# Editing an antibody Fv against a YwbE family protein

The target is a YwbE family protein: MADEKERQRTQATQGYNPDGKKRSDIKPGTEVCIVLKEDQRTGKLTEGKVKDILTKSAAHPHGIKVRLQTGEIGRVKRIVG

The starting Fv is: VH: QVQLQESGPGLVKPSETLSLTCTVSGFSVRYWELHWVRQAPGKGLEWLGVIHGHGVTFYNTPFTSRLTISVDTSKNQFSLKLSSVTAADTAVYYCARTLGFALGHWGQGTLVTVSS VL: EIVLTQSPDFQSVTPKEKVTITCRASQSVLSDLHWYQQKPDQSPKLLIKHASSLESGIPSRFSGSGSGTDFTLTINSLEAEDAATYYCQQSYSYPLTFGQGTKLEIK

Predicted structure:
């Protein structure tokens, strides 16, 4: 089984912040946490796999807008897998 | 209402593991990013790391080899373990939850002293 | 890592005066900068999120401004209970970072 300390070190040593602001970091099937429009005040997260990438530009300062395979629409706050 | 409460031993011996639990109410840990922040006596705030409710973490660079943050959704808790502690790890430890992108909800903090 | 530098480190101020605290980021954080107040032996308390949004329950004498790299917290007509340490904090990228703090004391 993978050592949790090794997984944590790999995430940190890459120096990458998976905050979903670059379109190129996201593709259909990417597992993400998004913030729905109704959750923007609180920051509550909704998890799912990306179906469609709705932001057309290469980047967005508040996160790339996606549609999940389950239908929810929101901006990616965190890429999880 | 949204509440967070830190718990764990207040005294830890050098070289041992510091272990703390944050128990929350008013929300489910599953749907939020949850943070640990510490403050050495007389010093500023130091961010340690974050976990979201499905177990994905990011740790501040100095702690990557010693820090583990975990979540237990069935108990509505998340926890911190910091291994190989020294006197430099003496601090008040806070758990916190987001409000928007800010840390809007904080526990009261718990002092952990690392001493023989 | 994004370094936040506050100014001043310390200020002794007279009640009713206007106080300005600045926070400079080592690179743009857009508006993902937040301000906290911490009184002795208490947890930090969120004052302002996203550069300028005043939190519910925070007196209107507090305001925030700025974007990018330069941010300001203003206390218009300082009250005695505002004696505290103030921190800025960015949430633009991990690791999250805090400014070193600004301690305000009342003359």
């Amino acid at each position: 089984m993978a050592d949790e300390k090794e997984r944590q070190r790999t995430q940190a040593t890459q120096g990458y912040n998976p905050d979903g602001k670059k379109r190129s970091d996201i593709k259909p099937g990417t597992e993400v946490c998004i913030v729905l429009k109704e959750d923007q005040r609180t920051g509550k997260l909704t998890e799912g796999k990306v179906k469609d990438i709705l932001t057309k530009s290469a980047a967005h300062p508040h996160g790339i807008k996606v549609r999940l395979q389950t239908g929810e629409i929101g901006r990616v706050k965190r890429i999880v897998g | 209402q949204v509440q967070l409460q830190e718990s764990g031993p207040g005294l830890v011996k050098p070289s041992e593991t510091l272990s703390l639990t944050c128990t929350v109410s008013g929300f489910s840990v599953r749907y939020w990013e949850l943070h640990w922040v510490r403050q050495a006596p007389g010093k500023g705030l130091e961010w340690l790391g974050v976990i979201h409710g499905h177990g994905v973490t990011f740790y501040n660079t100095p702690f990557t080899s010693r820090l583990t943050i975990s979540v237990d959704t069935s108990k509505n808790q998340f926890s911190l373990k910091l291994s190989s502690v020294t006197a430099a790890d003496t601090a008040v430890y806070y758990c916190a939850r987001t409000l928007g992108f800010a840390l809007g909800h904080w526990g009261q903090g718990t002092l952990v002293t690392v001493s023989s | 890592e994004i370094v936040l530098t506050q100014s001043p480190d310390f200020q002794s101020v007279t009640p009713k005066e206007k106080v300005t605290i600045t926070c400079r980021a080592s690179q743009s954080v857009l508006s993902d900068l937040h301000w906290y107040q911490q009184k002795p032996d208490q947890s930090p308390k969120l004052l302002i999120k996203h550069a300028s949004s005043l939190e519910s329950g925070i007196p209107s004498r507090f305001s925030g401004s700025g974007s990018g790299t330069d941010f300001t917290l203003t206390i218009n007509s300082l009250e005695a209970e505002d004696a505290a340490t103030y921190y800025c904090q960015q949430s633009y990228s991990y690791p999250l970072t805090f400014g070193q703090g600004t301690k305000l004391e009342i003359k």

Every complex described here is a computer model, and every binding outcome is predicted from those models rather than measured.

## CDR-H3 and CDR-H1

Step 1 is H:Phe101→Glu in CDR-H3, and it is predicted to be beneficial. (H: and L: mark the binder's heavy and light chains, each numbered sequentially; target residues have no prefix.) The phenylalanine rests against the target's Lys77, whereas the glutamate forms a salt bridge with it, and the binding pose shifts. A ring can cover the hydrocarbon part of a lysine, but a carboxylate also offsets its charge, which probably explains the gain. This variant becomes the current lead.

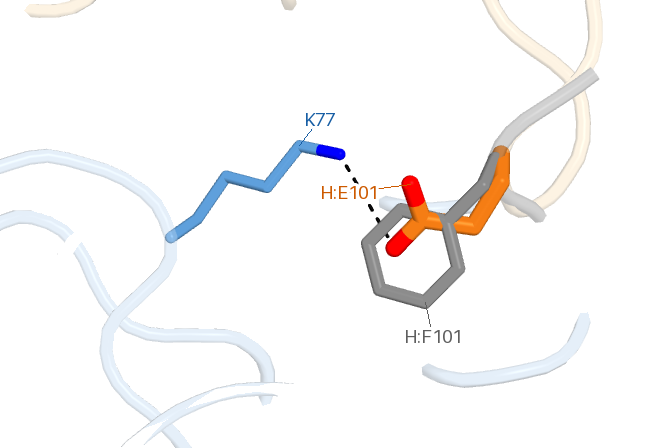
H:Phe101→Glu beside the target's Lys77, with the old side chain in gray, the new one in orange and the target in blue. The close-ups each come from a single predicted structure, whose polar contacts are dashed; the discussion ignores those that don't recur across predictions.

Step 2, H:Tyr31→Phe in CDR-H1, is predicted to be neutral. Both rings lie against Lys44 in a target loop, and both residues make a main-chain hydrogen bond with the backbone of Leu45. The edit removes only the hydroxyl, which neither contact appears to need. The current lead keeps its tyrosine.

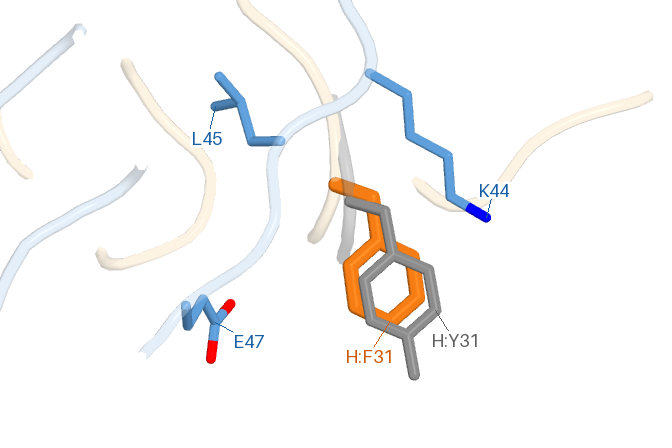
H:Tyr31→Phe with the target's Lys44, Leu45 and Glu47.

Step 3 shortens the CDR-H3 acid with H:Glu101→Asp, and the prediction is neutral. Aspartate still forms the salt bridge with Lys77, though the pose moves. The charge pairing seems to matter more here than the exact reach of the side chain, perhaps because lysine is flexible enough to meet either acid. H:Glu101 stays.

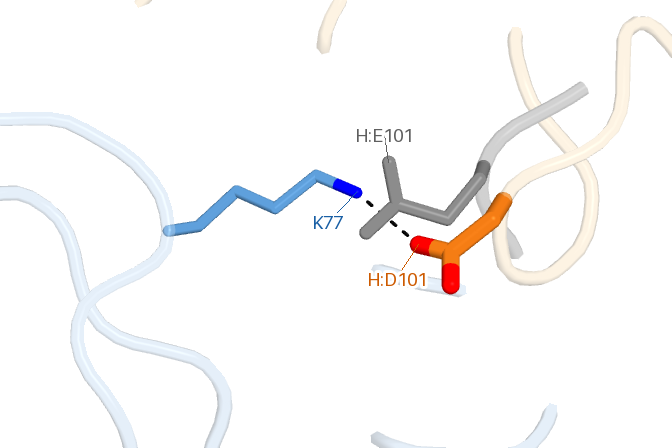
H:Glu101→Asp next to the target's Lys77.

## CDR-H3 and CDR-H2

In step 4, H:Gly100→Asp in CDR-H3 is predicted to be strongly deleterious. The glycine makes backbone-to-backbone hydrogen bonds with Arg41 and Thr42, in a helical stretch of the target. With aspartate, the complex cannot be modeled reliably, so there are no new contacts to compare. A likely explanation is that such a close approach of two main chains depends on glycine's small size or its unusual range of backbone angles. A nearby arginine is therefore not enough reason to add an acid, and the edit is dropped.

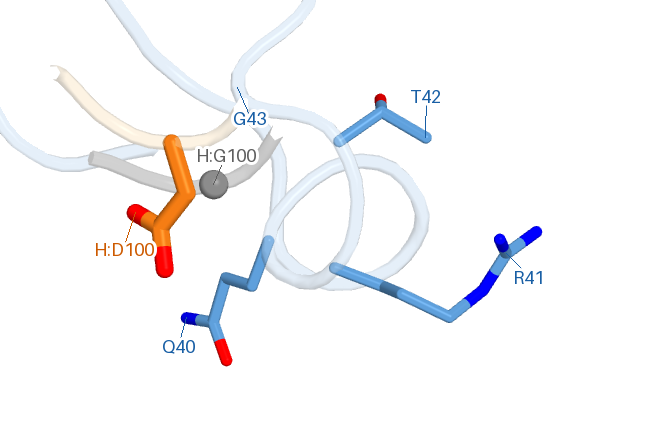
H:Gly100→Asp with the target's Gln40, Arg41, Thr42 and Gly43.

Step 5 tries H:Gly53→Gln in CDR-H2, with a strongly deleterious predicted effect. The glycine only grazes the target's Leu45, and the glutamine variant yields no trustworthy binding pose. That faint contact does not explain so large a loss. There may be no room for a side chain, or the loop may need glycine to hold its shape. The current lead retains H:Gly53.

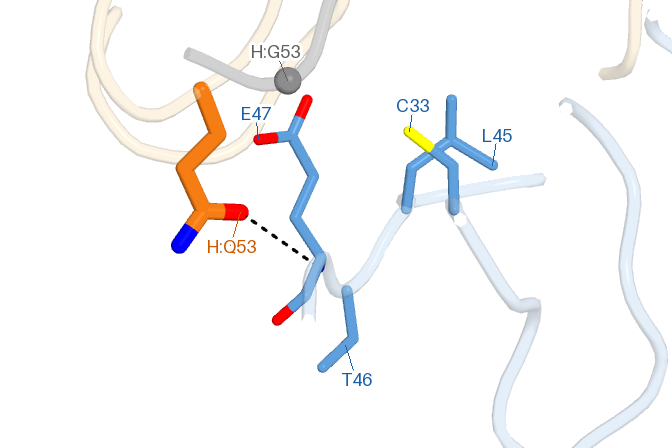
H:Gly53→Gln with the target's Cys33, Leu45, Thr46 and Glu47.

Step 6, H:Leu99→Asp in CDR-H3, is predicted to be deleterious. Either residue makes only glancing contact with Arg41 and Thr42, so the direct contacts say little about why. The pose does shift, which suggests that leucine helps position the loop, including the neighboring H:Gly100, in a way that a short, charged side chain cannot. Leucine is kept.

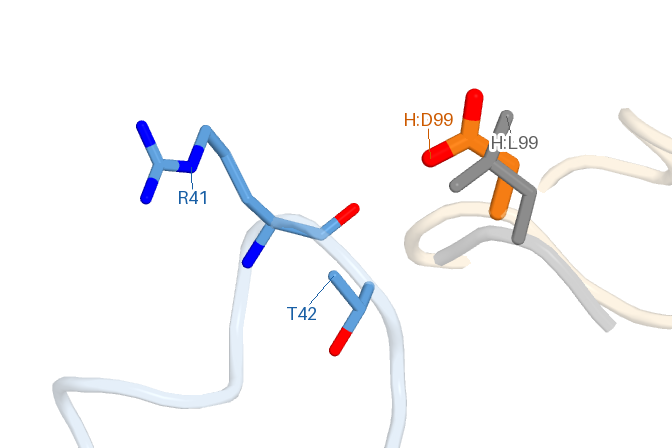
H:Leu99→Asp near the target's Arg41 and Thr42.

For step 7, H:His54→Lys in CDR-H2, the predicted effect is beneficial. The histidine sits against Glu47 and hydrogen-bonds to it. In a shifted pose, the lysine forms salt bridges with both Glu31 and Glu47, which lie on target strands, and also rests against Glu47 and Val80. Histidine is mostly uncharged at neutral pH, while lysine carries a full positive charge at the end of a long, flexible arm. That combination plausibly suits this acidic patch better. The edit joins H:Glu101 in the current lead.

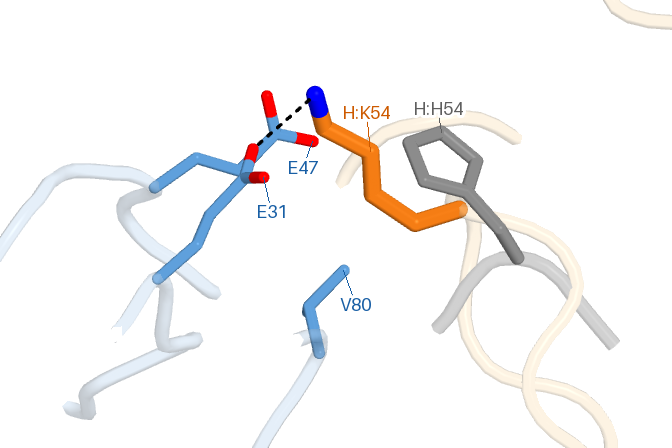
H:His54→Lys with the target's Glu31, Glu47 and Val80.

## The light-chain loops and CDR-H3

Step 8 makes L:Ser53→Thr in CDR-L2 and is predicted to be neutral. Neither residue has a persistent contact with the target, so the extra methyl group presumably has nothing to improve or disturb. The current lead is unchanged.

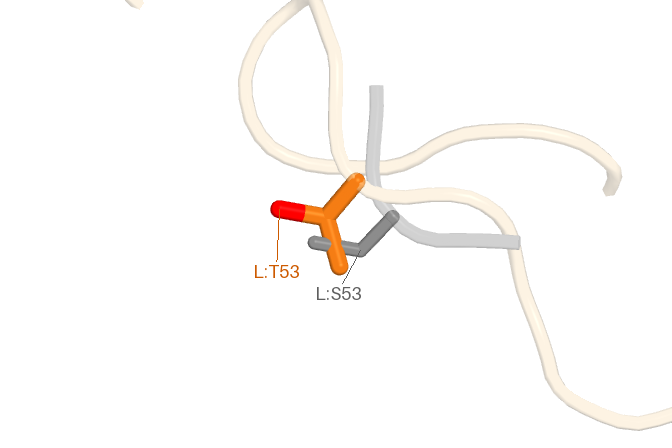
L:Ser53→Thr, with no target residue close enough to be drawn.

Step 9 is H:Leu99→Thr in CDR-H3, which comes out as deleterious in the prediction. Threonine brushes Arg41 and Thr42 just as lightly as leucine does, but the pose shifts and contacts change elsewhere. H:Lys54 loses its salt bridge with Glu47, although it gains packing against Glu31. H:His52 comes away from Leu45, and L:Lys49 loses a hydrogen bond to the backbone of Arg41.

Since uncharged threonine and charged aspartate both fare worse, charge alone cannot be the reason. More likely, leucine's hydrophobic bulk or backbone preference supports the shape of the binding site. H:Leu99 stays in place.

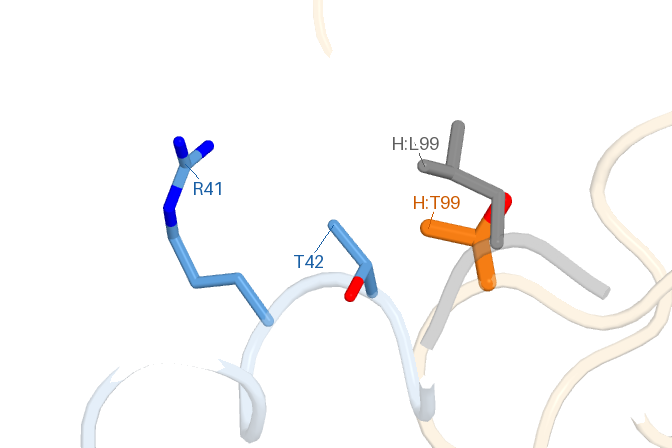
H:Leu99→Thr near the target's Arg41 and Thr42.

In step 10, L:Asp32→Asn in CDR-L1 is predicted to be deleterious. This aspartate, which pairs with Lys21 in the starting model, hydrogen-bonds to the target's His62 in the current lead. Asparagine is almost the same size, yet it loses the bond and hardly reaches the histidine. A carboxylate is a stronger hydrogen-bond acceptor than an amide, which may account for the difference. The edit is not carried forward.

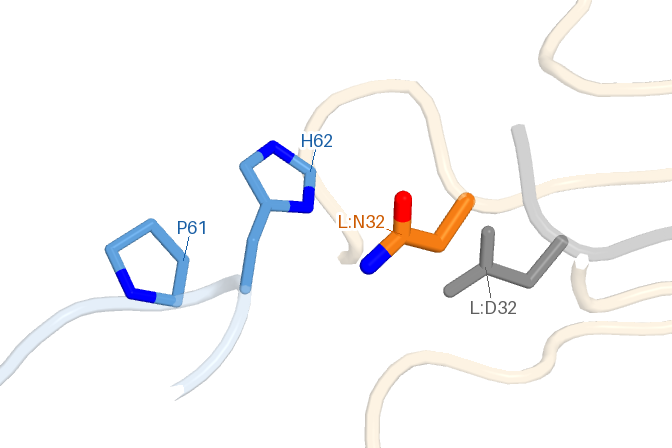
L:Asp32→Asn with the target's Pro61 and His62.

Step 11, L:Tyr94→Glu in CDR-L3, is predicted to be strongly beneficial. The tyrosine leans against Arg78, on a target strand. Glutamate replaces that packing with a salt bridge to Arg78 and adds a hydrogen bond to Asn17 in a target loop. Elsewhere, H:Glu33 gains contact with Leu45 as H:His52 loses it. The gain probably comes from one carboxylate satisfying both a charged partner and a polar one. As in step 1, an acid does better than an aromatic ring opposite a basic residue, and the current lead now carries L:Glu94 too.

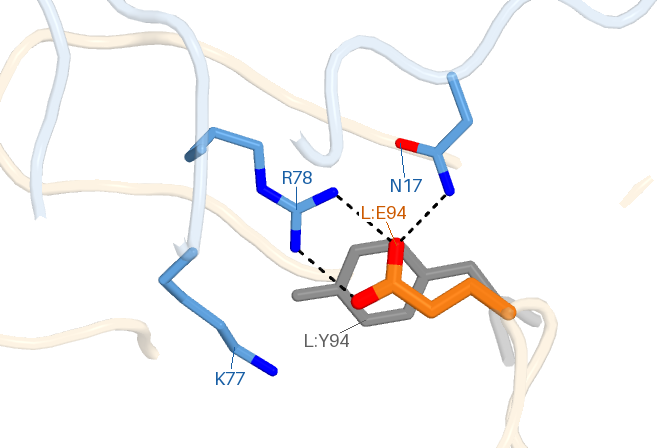
L:Tyr94→Glu with the target's Asn17, Lys77 and Arg78.

## CDR-H1 and CDR-L3

Step 12 tries H:Tyr31→Thr in CDR-H1, and the predicted result is neutral. Threonine gives up the ring's contact with Lys44 but preserves the main-chain hydrogen bond with Leu45. Tyrosine, phenylalanine and threonine all make that bond and all perform about equally, so this position appears to contribute mainly through its backbone. The current lead stays as it is.

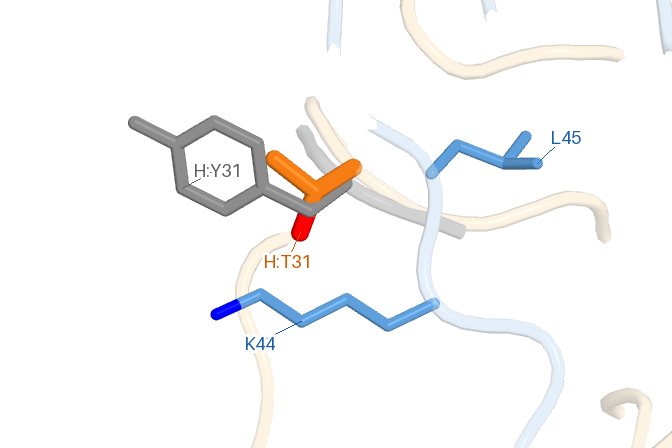
H:Tyr31→Thr beside the target's Lys44 and Leu45.

Step 13 is L:Glu94→Phe in CDR-L3, predicted to be strongly deleterious. Phenylalanine lies against Arg78 much as tyrosine did, and both the salt bridge and the hydrogen bond to Asn17 disappear. The pose also shifts: H:Glu33 loses its packing with Lys77, H:Val56 parts from Arg78, and L:Asp32 no longer hydrogen-bonds to His62. A new contact between H:Phe58 and Tyr16 evidently does not compensate. Both aromatic residues fall far behind glutamate here, which supports the view that its polar contacts are what count. L:Glu94 is retained.

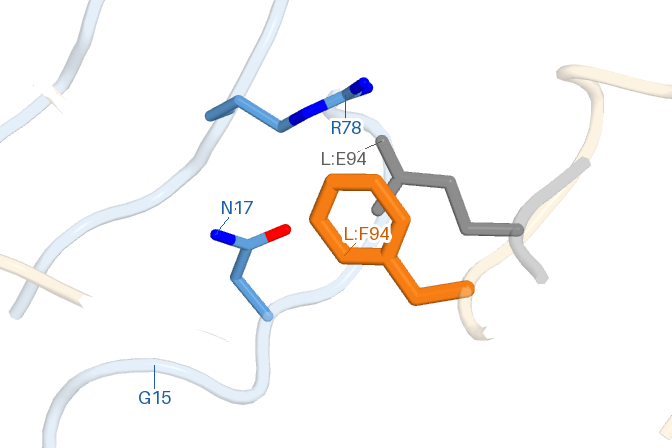
L:Glu94→Phe with the target's Gly15, Asn17 and Arg78.

## The light-chain framework and heavy-chain loops

Step 14 brings the framework edit L:Lys49→Trp, which is predicted to be neutral. The lysine donates a hydrogen bond to the backbone of Arg41, while tryptophan finds no lasting contact with the target. The bond may be worth little overall, as often happens when a flexible side chain could bond to water instead. With no gain from the change, lysine remains.

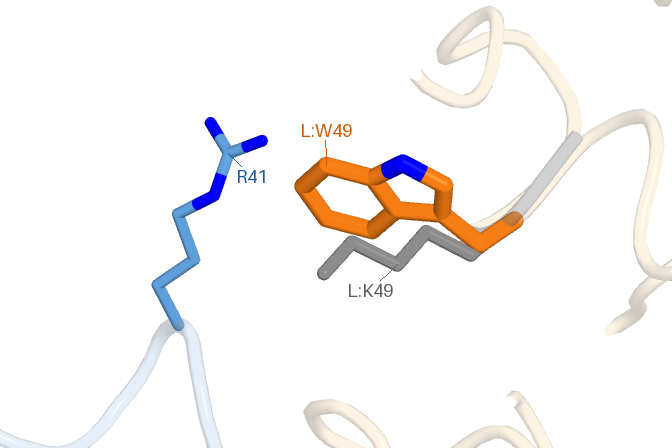
L:Lys49→Trp near the target's Arg41.

In step 15, H:Arg30→Thr in CDR-H1 has a neutral predicted effect. The arginine forms a salt bridge with Glu47, and threonine does not consistently touch the target. One possible reason the loss is tolerated is that H:Lys54 already supplies a positive charge to this acidic patch. A salt bridge in a model need not be an important one. The current lead keeps H:Arg30.

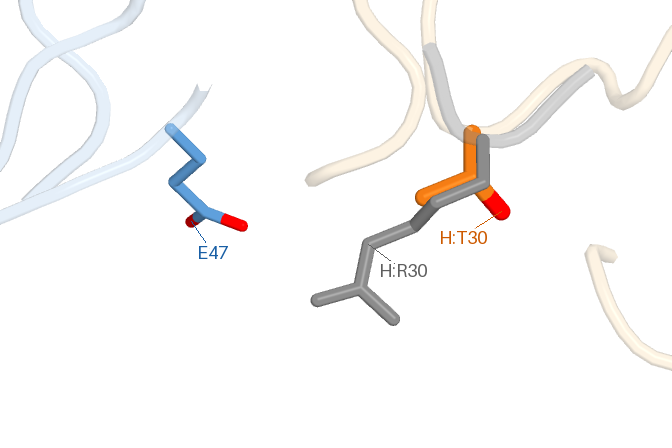
H:Arg30→Thr near the target's Glu47.

Step 16, H:Thr98→Tyr in CDR-H3, is predicted to be strongly deleterious. Threonine only skims Thr42 and Gly43. The much larger tyrosine reaches Lys77, and H:His52 gains a contact with Arg78. However, H:Gly100 and L:Lys49 both lose their hydrogen bonds to the backbone of Arg41, and H:Glu33 separates from Leu45. The ring probably disturbs the close fit of CDR-H3 against the helical stretch. Since step 14 suggests the L:Lys49 bond is dispensable, the H:Gly100 bond is the likelier of the two to matter. The edit is discarded.

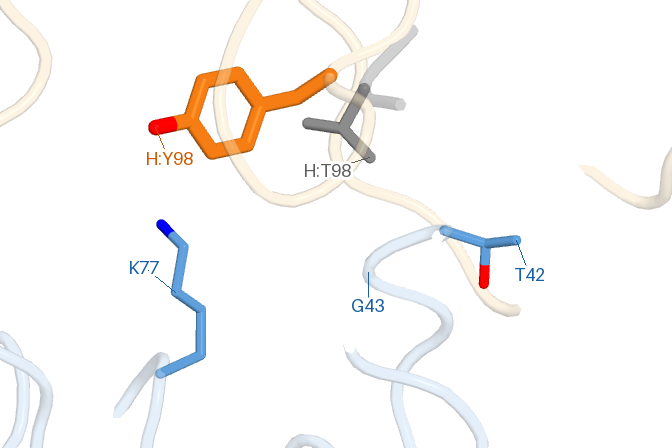
H:Thr98→Tyr with the target's Thr42, Gly43 and Lys77.

## The interface as a whole

The best design is the lead from step 11, which combines H:Phe101→Glu, H:His54→Lys and L:Tyr94→Glu. Together, these edits are predicted to be strongly beneficial relative to the start, and the interface is modeled with confidence.

Its sequence is: VH: QVQLQESGPGLVKPSETLSLTCTVSGFSVRYWELHWVRQAPGKGLEWLGVIHGKGVTFYNTPFTSRLTISVDTSKNQFSLKLSSVTAADTAVYYCARTLGEALGHWGQGTLVTVSS VL: EIVLTQSPDFQSVTPKEKVTITCRASQSVLSDLHWYQQKPDQSPKLLIKHASSLESGIPSRFSGSGSGTDFTLTINSLEAEDAATYYCQQSYSEPLTFGQGTKLEIK

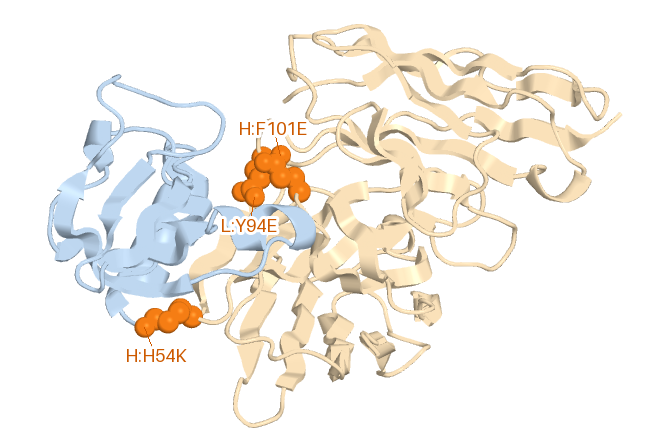
The whole final complex, with the target in pale blue, the binder in pale orange and the side chains that differ from the start as orange spheres.

The predictions favor a binder that matches this target's charges patch by patch. The basic Lys77 and Arg78 prefer acids to aromatic rings. The clearest case is L:Glu94, which engages both Arg78 and Asn17, while H:Glu33 also pairs with Arg78. Either glutamate or aspartate serves at H:101, although its salt bridge with Lys77 is not among the main contacts of the final model. The acidic patch favors lysine at H:54, which in that model pairs with Glu31 and lies against Glu47 and Val80. Opposite His62, L:32 does better as aspartate than as asparagine.

Around Arg41 to Leu45, the models favor a close backbone fit, with hydrogen bonds from H:Gly100 and H:Tyr31 and packing from H:Trp32, which no step varies. They argue for keeping glycine at H:100 and H:53, and against a large ring at H:98 or a small polar residue in place of H:Leu99, even though several of these residues scarcely touch the target. The substitutions tried at H:30, H:31, L:49 and L:53 leave predicted binding about the same, so those positions appear to offer the most freedom.